Designing a minibinder against an HPt domain

The surface covered by this binder was mostly helical, a stretch of the target where hydrocarbon and aromatic side chains lay among many glutamates and a few basic residues. The target was an HPt domain-containing protein from Pseudomonadota, possibly just one domain of it, and the binder had 69 residues.

Target sequence: MIDWKRVEELRTEIGSDGFAEVADMFLEEAEVAVLALTNATRADEVEAQLHSLKGSALNLGLTDLAGICQAGERLAAAGSSIDPTGIATIYQASRARLLAGIATGSAA

Starting binder: PIQDAMTPERRRELLDLFRILLRRGRSEYVSRLIRYARPYVADPDAFLEQARALAAGDDDAIERIRRRQ

A model of the two together, with the target as the first chain:
Amino acid sequence: MIDWKRVEELRTEIGSDGFAEVADMFLEEAEVAVLALTNATRADEVEAQLHSLKGSALNLGLTDLAGICQAGERLAAAGSSIDPTGIATIYQASRARLLAGIATGSAA
Amino acid sequence: PIQDAMTPERRRELLDLFRILLRRGRSEYVSRLIRYARPYVADPDAFLEQARALAAGDDDAIERIRRRQ
């Protein structure tokens, strides 16, 4: 689920072109974090990447991604295994929904 | 005076946003967004100083800001 109210607030403050650029920057950061997560072997590294990904997701209103990252953060802190593939799947779905919403708002 | 102050979680999110924008050389977005955040931030100048320090990796500046708070 995407927090479209958060998305509209950012777009209003910095303009449609500025928002698209900011969204691209955060998606790049998120994709780097997802890749680092799949390669991580230490629990502290996993926790740090999930915390970063959660922050990016919240800034863009990606509440489903933020939720799965928070759950994974708690698992990593407890020393439990996490599912990087499941997180990557939610990231890709969230990314696709966000980009589709930006294109629709721009056409309107 | 502060109106509807930010939660600590929201404050960290906004710092991270500003850090990324400053690292990417987009300080004009930070300038626009800080006006939006001012009613919710206790000390906007200290907030921006912290964001700049995080973007630059200046541990001494970060420590001075933390000591003031």

Nothing here was measured: every structure and outcome came from a structure prediction model. Each variant was built on the best design so far, called the current lead, and compared with it.

1. L14Q replaced a leucine in the binder's first helix. The starting design had no reliable placement on the target, so the leucine had no contacts to describe. The mutation was expected to strengthen the complex, and the variant became the current lead. Q14 made no consistent contact with the target, which left the gain unexplained.

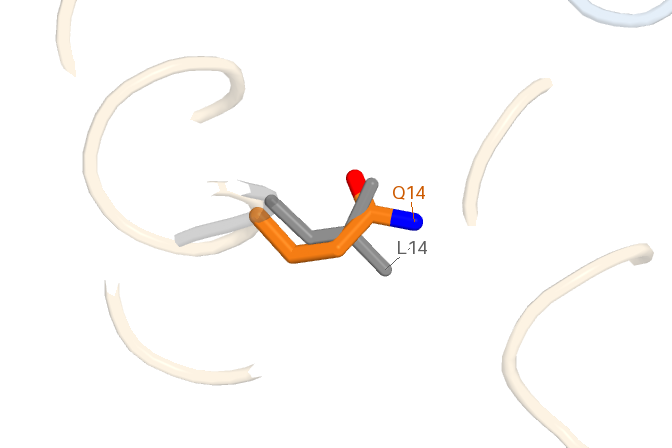
L14Q, with no target residue near enough to draw; in the close-ups, the old side chain is gray, the new one orange and the target's residues blue. Throughout, dashed lines are the polar contacts of just the one model drawn; some don't hold up in repeat predictions, and the text doesn't count them.

2. A42D put a negative charge on a binder loop, where the alanine had no lasting contact with the target. Binding-wise, the variant was predicted to be about the same, and the lead stayed. The aspartate also remained clear of the interface, although binder L17 picked up a contact with target L10.

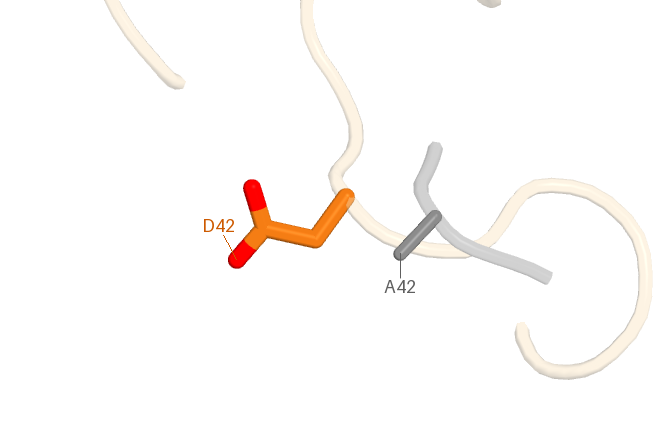
A42D, with no target residue close enough to be shown.

3. R24Y and Q69M came together. In the first helix, binder R24 had rested on target M25 and formed salt bridges with target E28 and E29, while Q69, at the chain's end, had no regular partner. The pair made a far worse binder in the prediction and was dropped. The model could no longer place the binder with confidence. Losing a positive charge beside the glutamates was a plausible cause, but the two mutations were not separated.

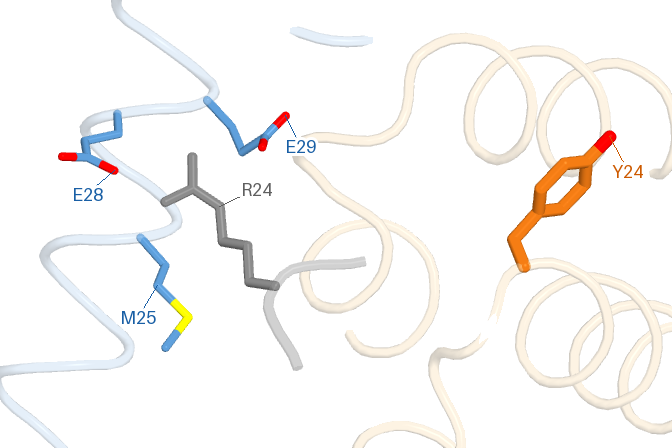
R24Y near target M25, E28 and E29, with the variant overlaid on the earlier design's pose.

4. L21Y swapped a first-helix leucine that lay against target M25 for a larger, aromatic side chain. This was expected to weaken the complex greatly, so the leucine stayed. No dependable binding pose remained. A rigid ring tipped with a hydroxyl may have been too bulky or too polar for this spot.

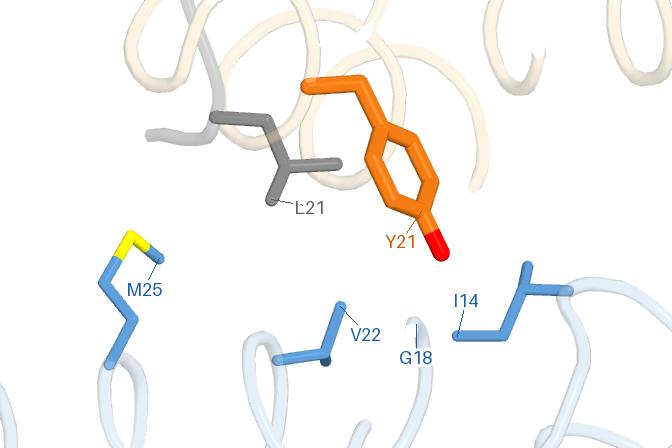
L21Y beside target I14, G18, V22 and M25.

5. E13I and L33A changed the binder's first and second helices. Binder E13 had only grazed target L58 and N59, and L33 had packed against target E13 and I14. Predicted binding improved, and both mutations entered the current lead. I13 settled onto target L58 and hydrogen-bonded to N59 through its backbone, while A33 made a backbone-to-backbone hydrogen bond with target E13. Elsewhere, binder E9 reached target L58, R10 paired with target E13, and R12 bonded to the backbone of target H51, though R24 lost its salt bridge to E29. Isoleucine probably suited a neighboring leucine better than a charged glutamate had, but neither mutation was tested alone.

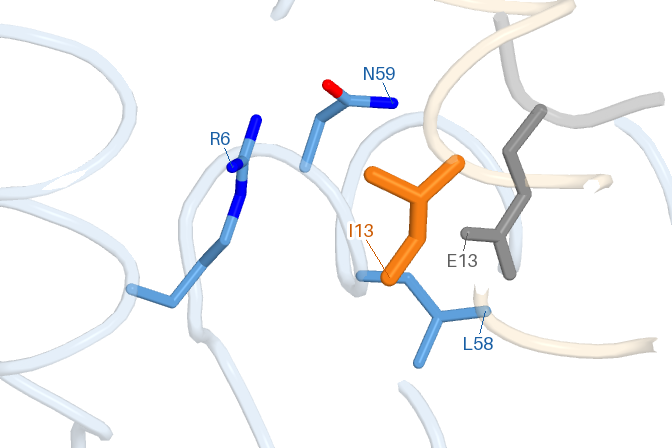
E13I with target R6, L58 and N59.

6. Q14A was combined with R24Y. By now binder Q14 was hydrogen-bonded to target E13, and R24 lay on target M25 with a salt bridge to E28. The result was a much worse predicted binder, and the lead was kept. The binder's position again became uncertain. Both variants carrying R24Y had fared this way, which cast suspicion on it, although the loss of the glutamine's hydrogen bond could also have mattered.

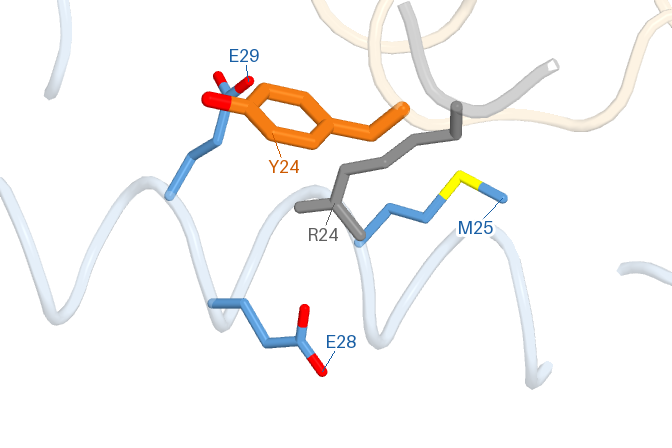
R24Y superimposed on the earlier design's pose, alongside target M25, E28 and E29.

7. R10L removed a first-helix arginine that formed a salt bridge with target E13 but also sat near the like charge of target R6. The mutation was expected to weaken the complex severely and was not kept. The model found no convincing placement for it. The attraction to glutamate apparently outweighed any repulsion from R6, and leucine had little to offer such charged neighbors.

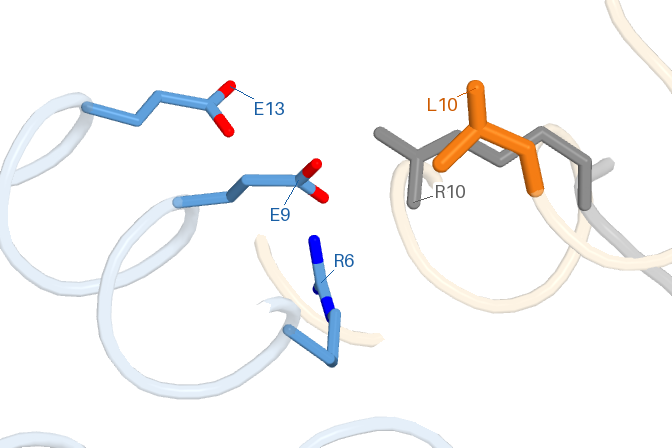
R10L among target R6, E9 and E13.

8. L17F enlarged a first-helix side chain that packed against target L10 and F26. In terms of predicted binding, the variant was impaired, and leucine was retained. The phenylalanine touched more of the target, adding I14, V22 and N59, and binder R24 regained its salt bridge to E29. However, binder R12 lost its hydrogen bonds to target H51, and R19 lost its salt bridge to target E29. The ring may have shifted the helix enough to cost more than its extra packing earned.

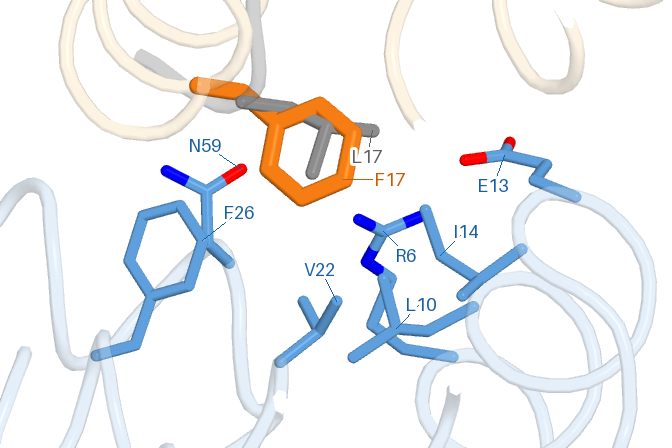
L17F surrounded by target R6, L10, E13, I14, V22, F26 and N59.

9. A37I placed a branched side chain in the second helix, where the alanine had made no persistent target contact. The prediction was a better binder, and it became the current lead. I37 only brushed target E13, too little to explain the gain. It might have firmed up the binder's own packing, but that was only a guess.

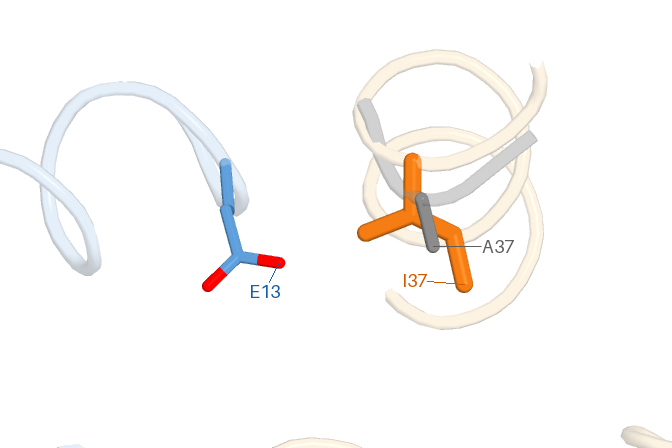
A37I next to target E13.

10. Y36R replaced a second-helix tyrosine that hydrogen-bonded to target E9 and lay across target E9, T12 and E13. It was expected to weaken the complex and was set aside. The arginine still touched T12 and E13 but lost E9, and new contacts from binder R26 and A33 did not compensate. A positive charge might seem ideal near glutamates, yet the tyrosine's flat ring and well-placed hydroxyl apparently fitted better.

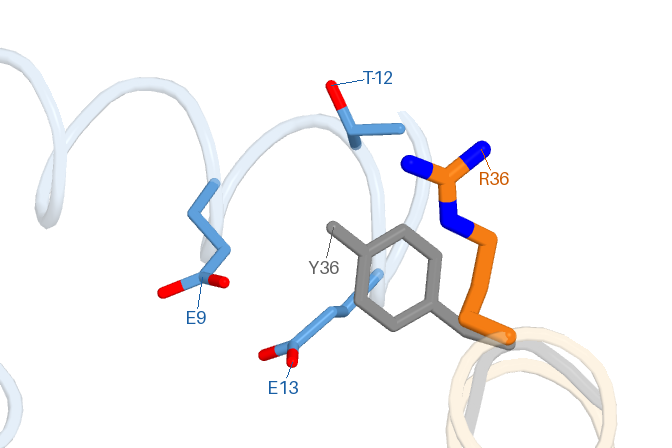
Y36R with target E9, T12 and E13.

11. R24M and Y29I were made together. Binder R24 had contacted target M25 and E28. Y29, in the second helix, had covered target I14, G18, E21 and V22 and hydrogen-bonded to E21. Modelled binding was badly impaired, and the lead stood. M24 packed on target E21, V22 and M25 but could form no salt bridge, and I29 reached only I14. The links from binder L17 to target F26, R32 to D17 and Y36 to E9 also vanished. Either mutation could have loosened the wider interface.

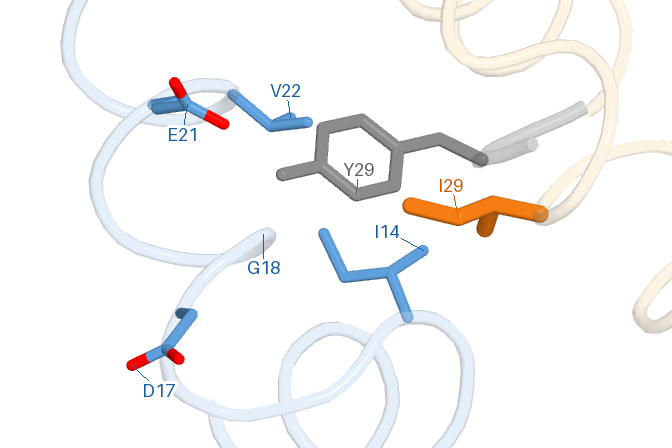
Y29I near target I14, D17, G18, E21 and V22.

12. Y36R was paired with D60E. The tyrosine had engaged target E9, T12 and E13, whereas D60, in the binder's fourth helix, had no stable target contact. Together they gave a worse predicted binder, and neither was adopted. R36 again touched only T12 and E13, and E60 stayed off the interface. The result resembled Y36R alone, so the lost tyrosine was the likely cause.

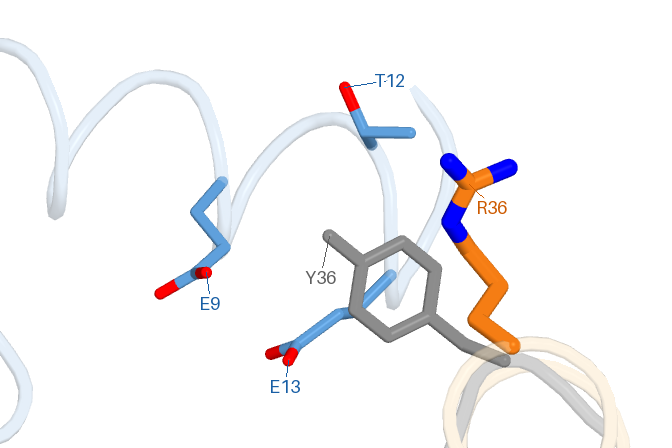
Y36R from the variant that also carried D60E, with target E9, T12 and E13.

13. Y36N put a small polar residue in place of the tyrosine spanning target E9, T12 and E13. A weaker complex was expected, and the lead did not change. The asparagine touched only E13. Although it could make hydrogen bonds, it was probably too short to reach E9, and like arginine it lacked the broad face of a ring.

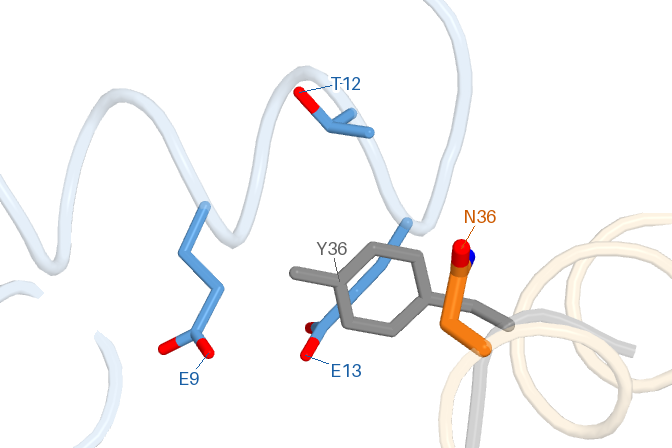
Y36N beside target E9, T12 and E13.

14. Y36R came with I65V, exchanging the same tyrosine on target E9, T12 and E13 and trimming a fourth-helix isoleucine that had no steady partner on the target. Binding-wise, the variant was predicted to be impaired, and it was discarded. R36 once more missed E9, and V65 stayed away from the target, with no sign that it made up for the tyrosine.

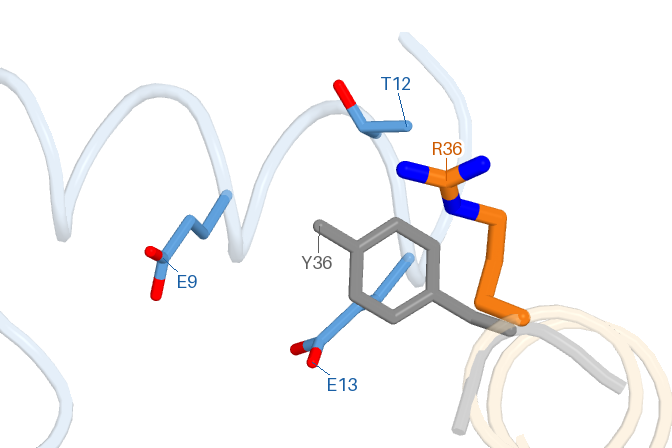
Y36R from the variant that also carried I65V, with target E9, T12 and E13.

15. V41L lengthened a binder loop residue that had no consistent contact with the target. There was essentially no change in predicted binding, so valine stayed. L41 remained outside the interface too. A few contacts appeared elsewhere, including binder L21 on target I14 and R26 on target M25, without evident benefit.

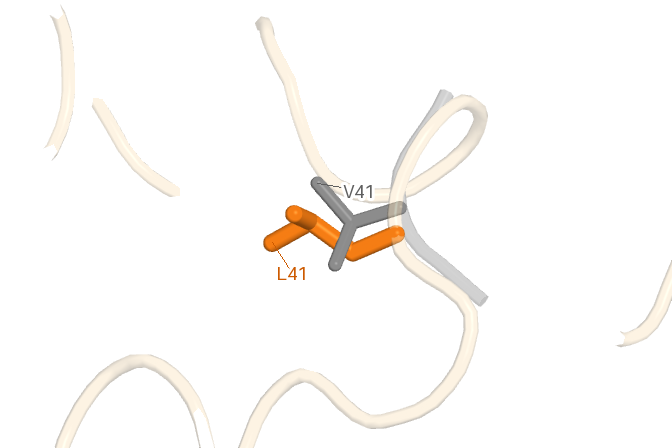
V41L, with no target residue within drawing range.

16. Y29S removed the binder ring that lay over target I14, G18, E21 and V22 and hydrogen-bonded to E21. This was expected to weaken the complex and was not carried forward. The serine scarcely reached I14, while binder L21 lost target V22 and R32 lost its salt bridge to target D17. A hydroxyl without the ring's reach and bulk was apparently not enough.

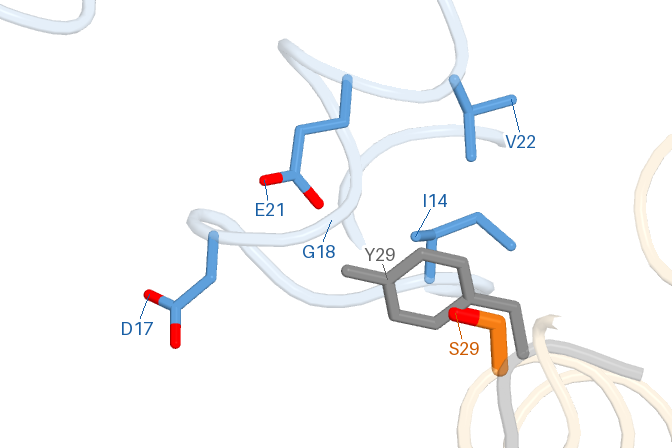
Y29S with target I14, D17, G18, E21 and V22.

17. I62V shortened a fourth-helix side chain with no lasting target contact. Computed binding was more or less unchanged, and the lead remained. V62 did not engage the target either. Binder L17 and A33 gained contact with target E13, and R26 with M25, to no clear effect.

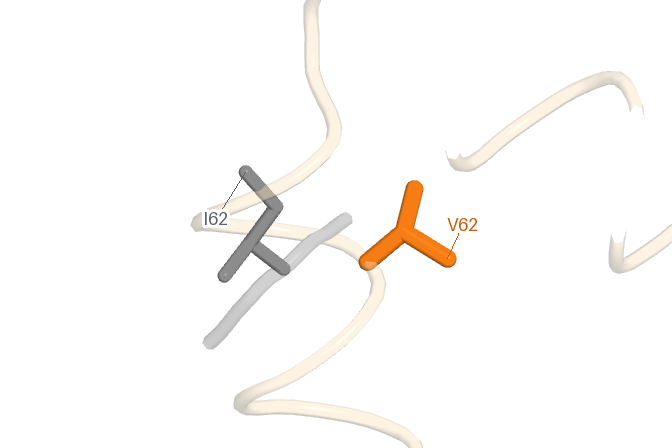
I62V, with no target residue near enough to appear.

18. Y29L and Y36R replaced both second-helix tyrosines, the first on target I14, G18, E21 and V22, the second on target E9, T12 and E13. The pair made a worse binder by prediction and was dropped. L29 only skimmed I14, E21 and V22, and binder L21 lost V22. R36 gained a hydrogen bond to the backbone of target T12 but still missed E9. Y36R had been unfavorable alone, so the leucine's share was unclear.

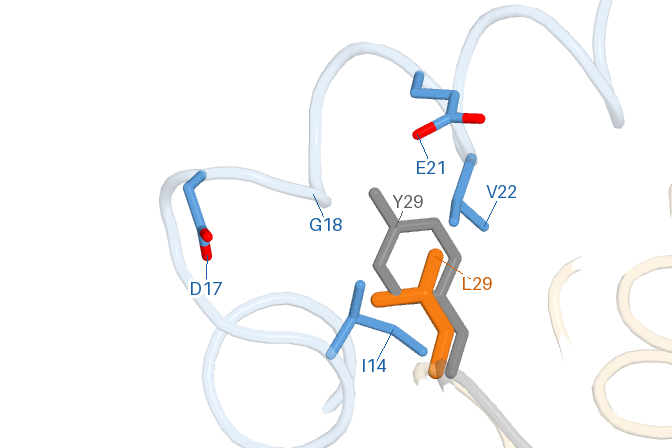
Y29L near target I14, D17, G18, E21 and V22.

The best design overall was variant 9, carrying E13I, L14Q, L33A and A37I. It was predicted to bind far better than the start, and its interface was modelled with confidence.

Final binder: PIQDAMTPERRRIQLDLFRILLRRGRSEYVSRAIRYIRPYVADPDAFLEQARALAAGDDDAIERIRRRQ

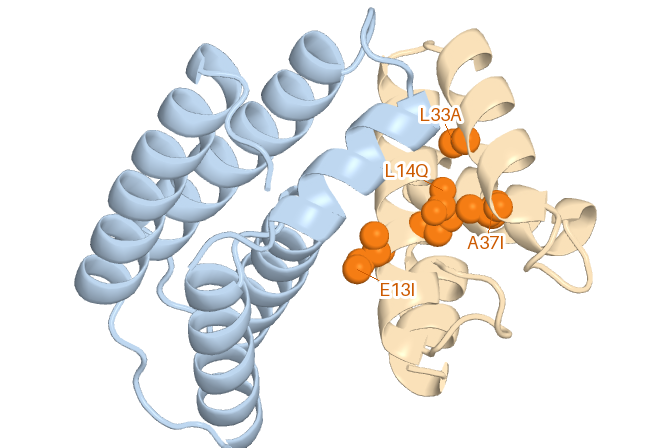
The final complex, with the target pale blue, the binder pale orange and the side chains that differ from the start as orange spheres.

The predictions favored a binder whose first helix laid aliphatic side chains on the target's hydrophobic residues: I13 on target L58 and N59, L17 on L10, I14 and F26, I20 on M25 and F26, and L21 on V22. Aromatic replacements at binder positions 17 and 21 were disfavored, even when they added contacts.

Around that core, the favored design met the target's acids with arginines: binder R10 with target E9 and E13, R19 with E29, R24 with E28, R26 with E21 and R32 with D17. Binder Q14 added a hydrogen bond to target E13, and R12 and R66 contacted target H51. Among the arginines, the clearest evidence was for R10. Replacing R24 was always very costly, though it was never changed alone.

On the second helix, the predictions favored tyrosine at binder positions 29 and 36, each spreading a ring over the surface and hydrogen-bonding to a target glutamate, E21 and E9 respectively. Changes at binder positions 41, 42 and 62, away from the interface, made little difference. The moves to avoid, by these predictions, were enlarging the core leucines, neutralizing R10 or probably R24, and trading either tyrosine for a smaller or more flexible side chain.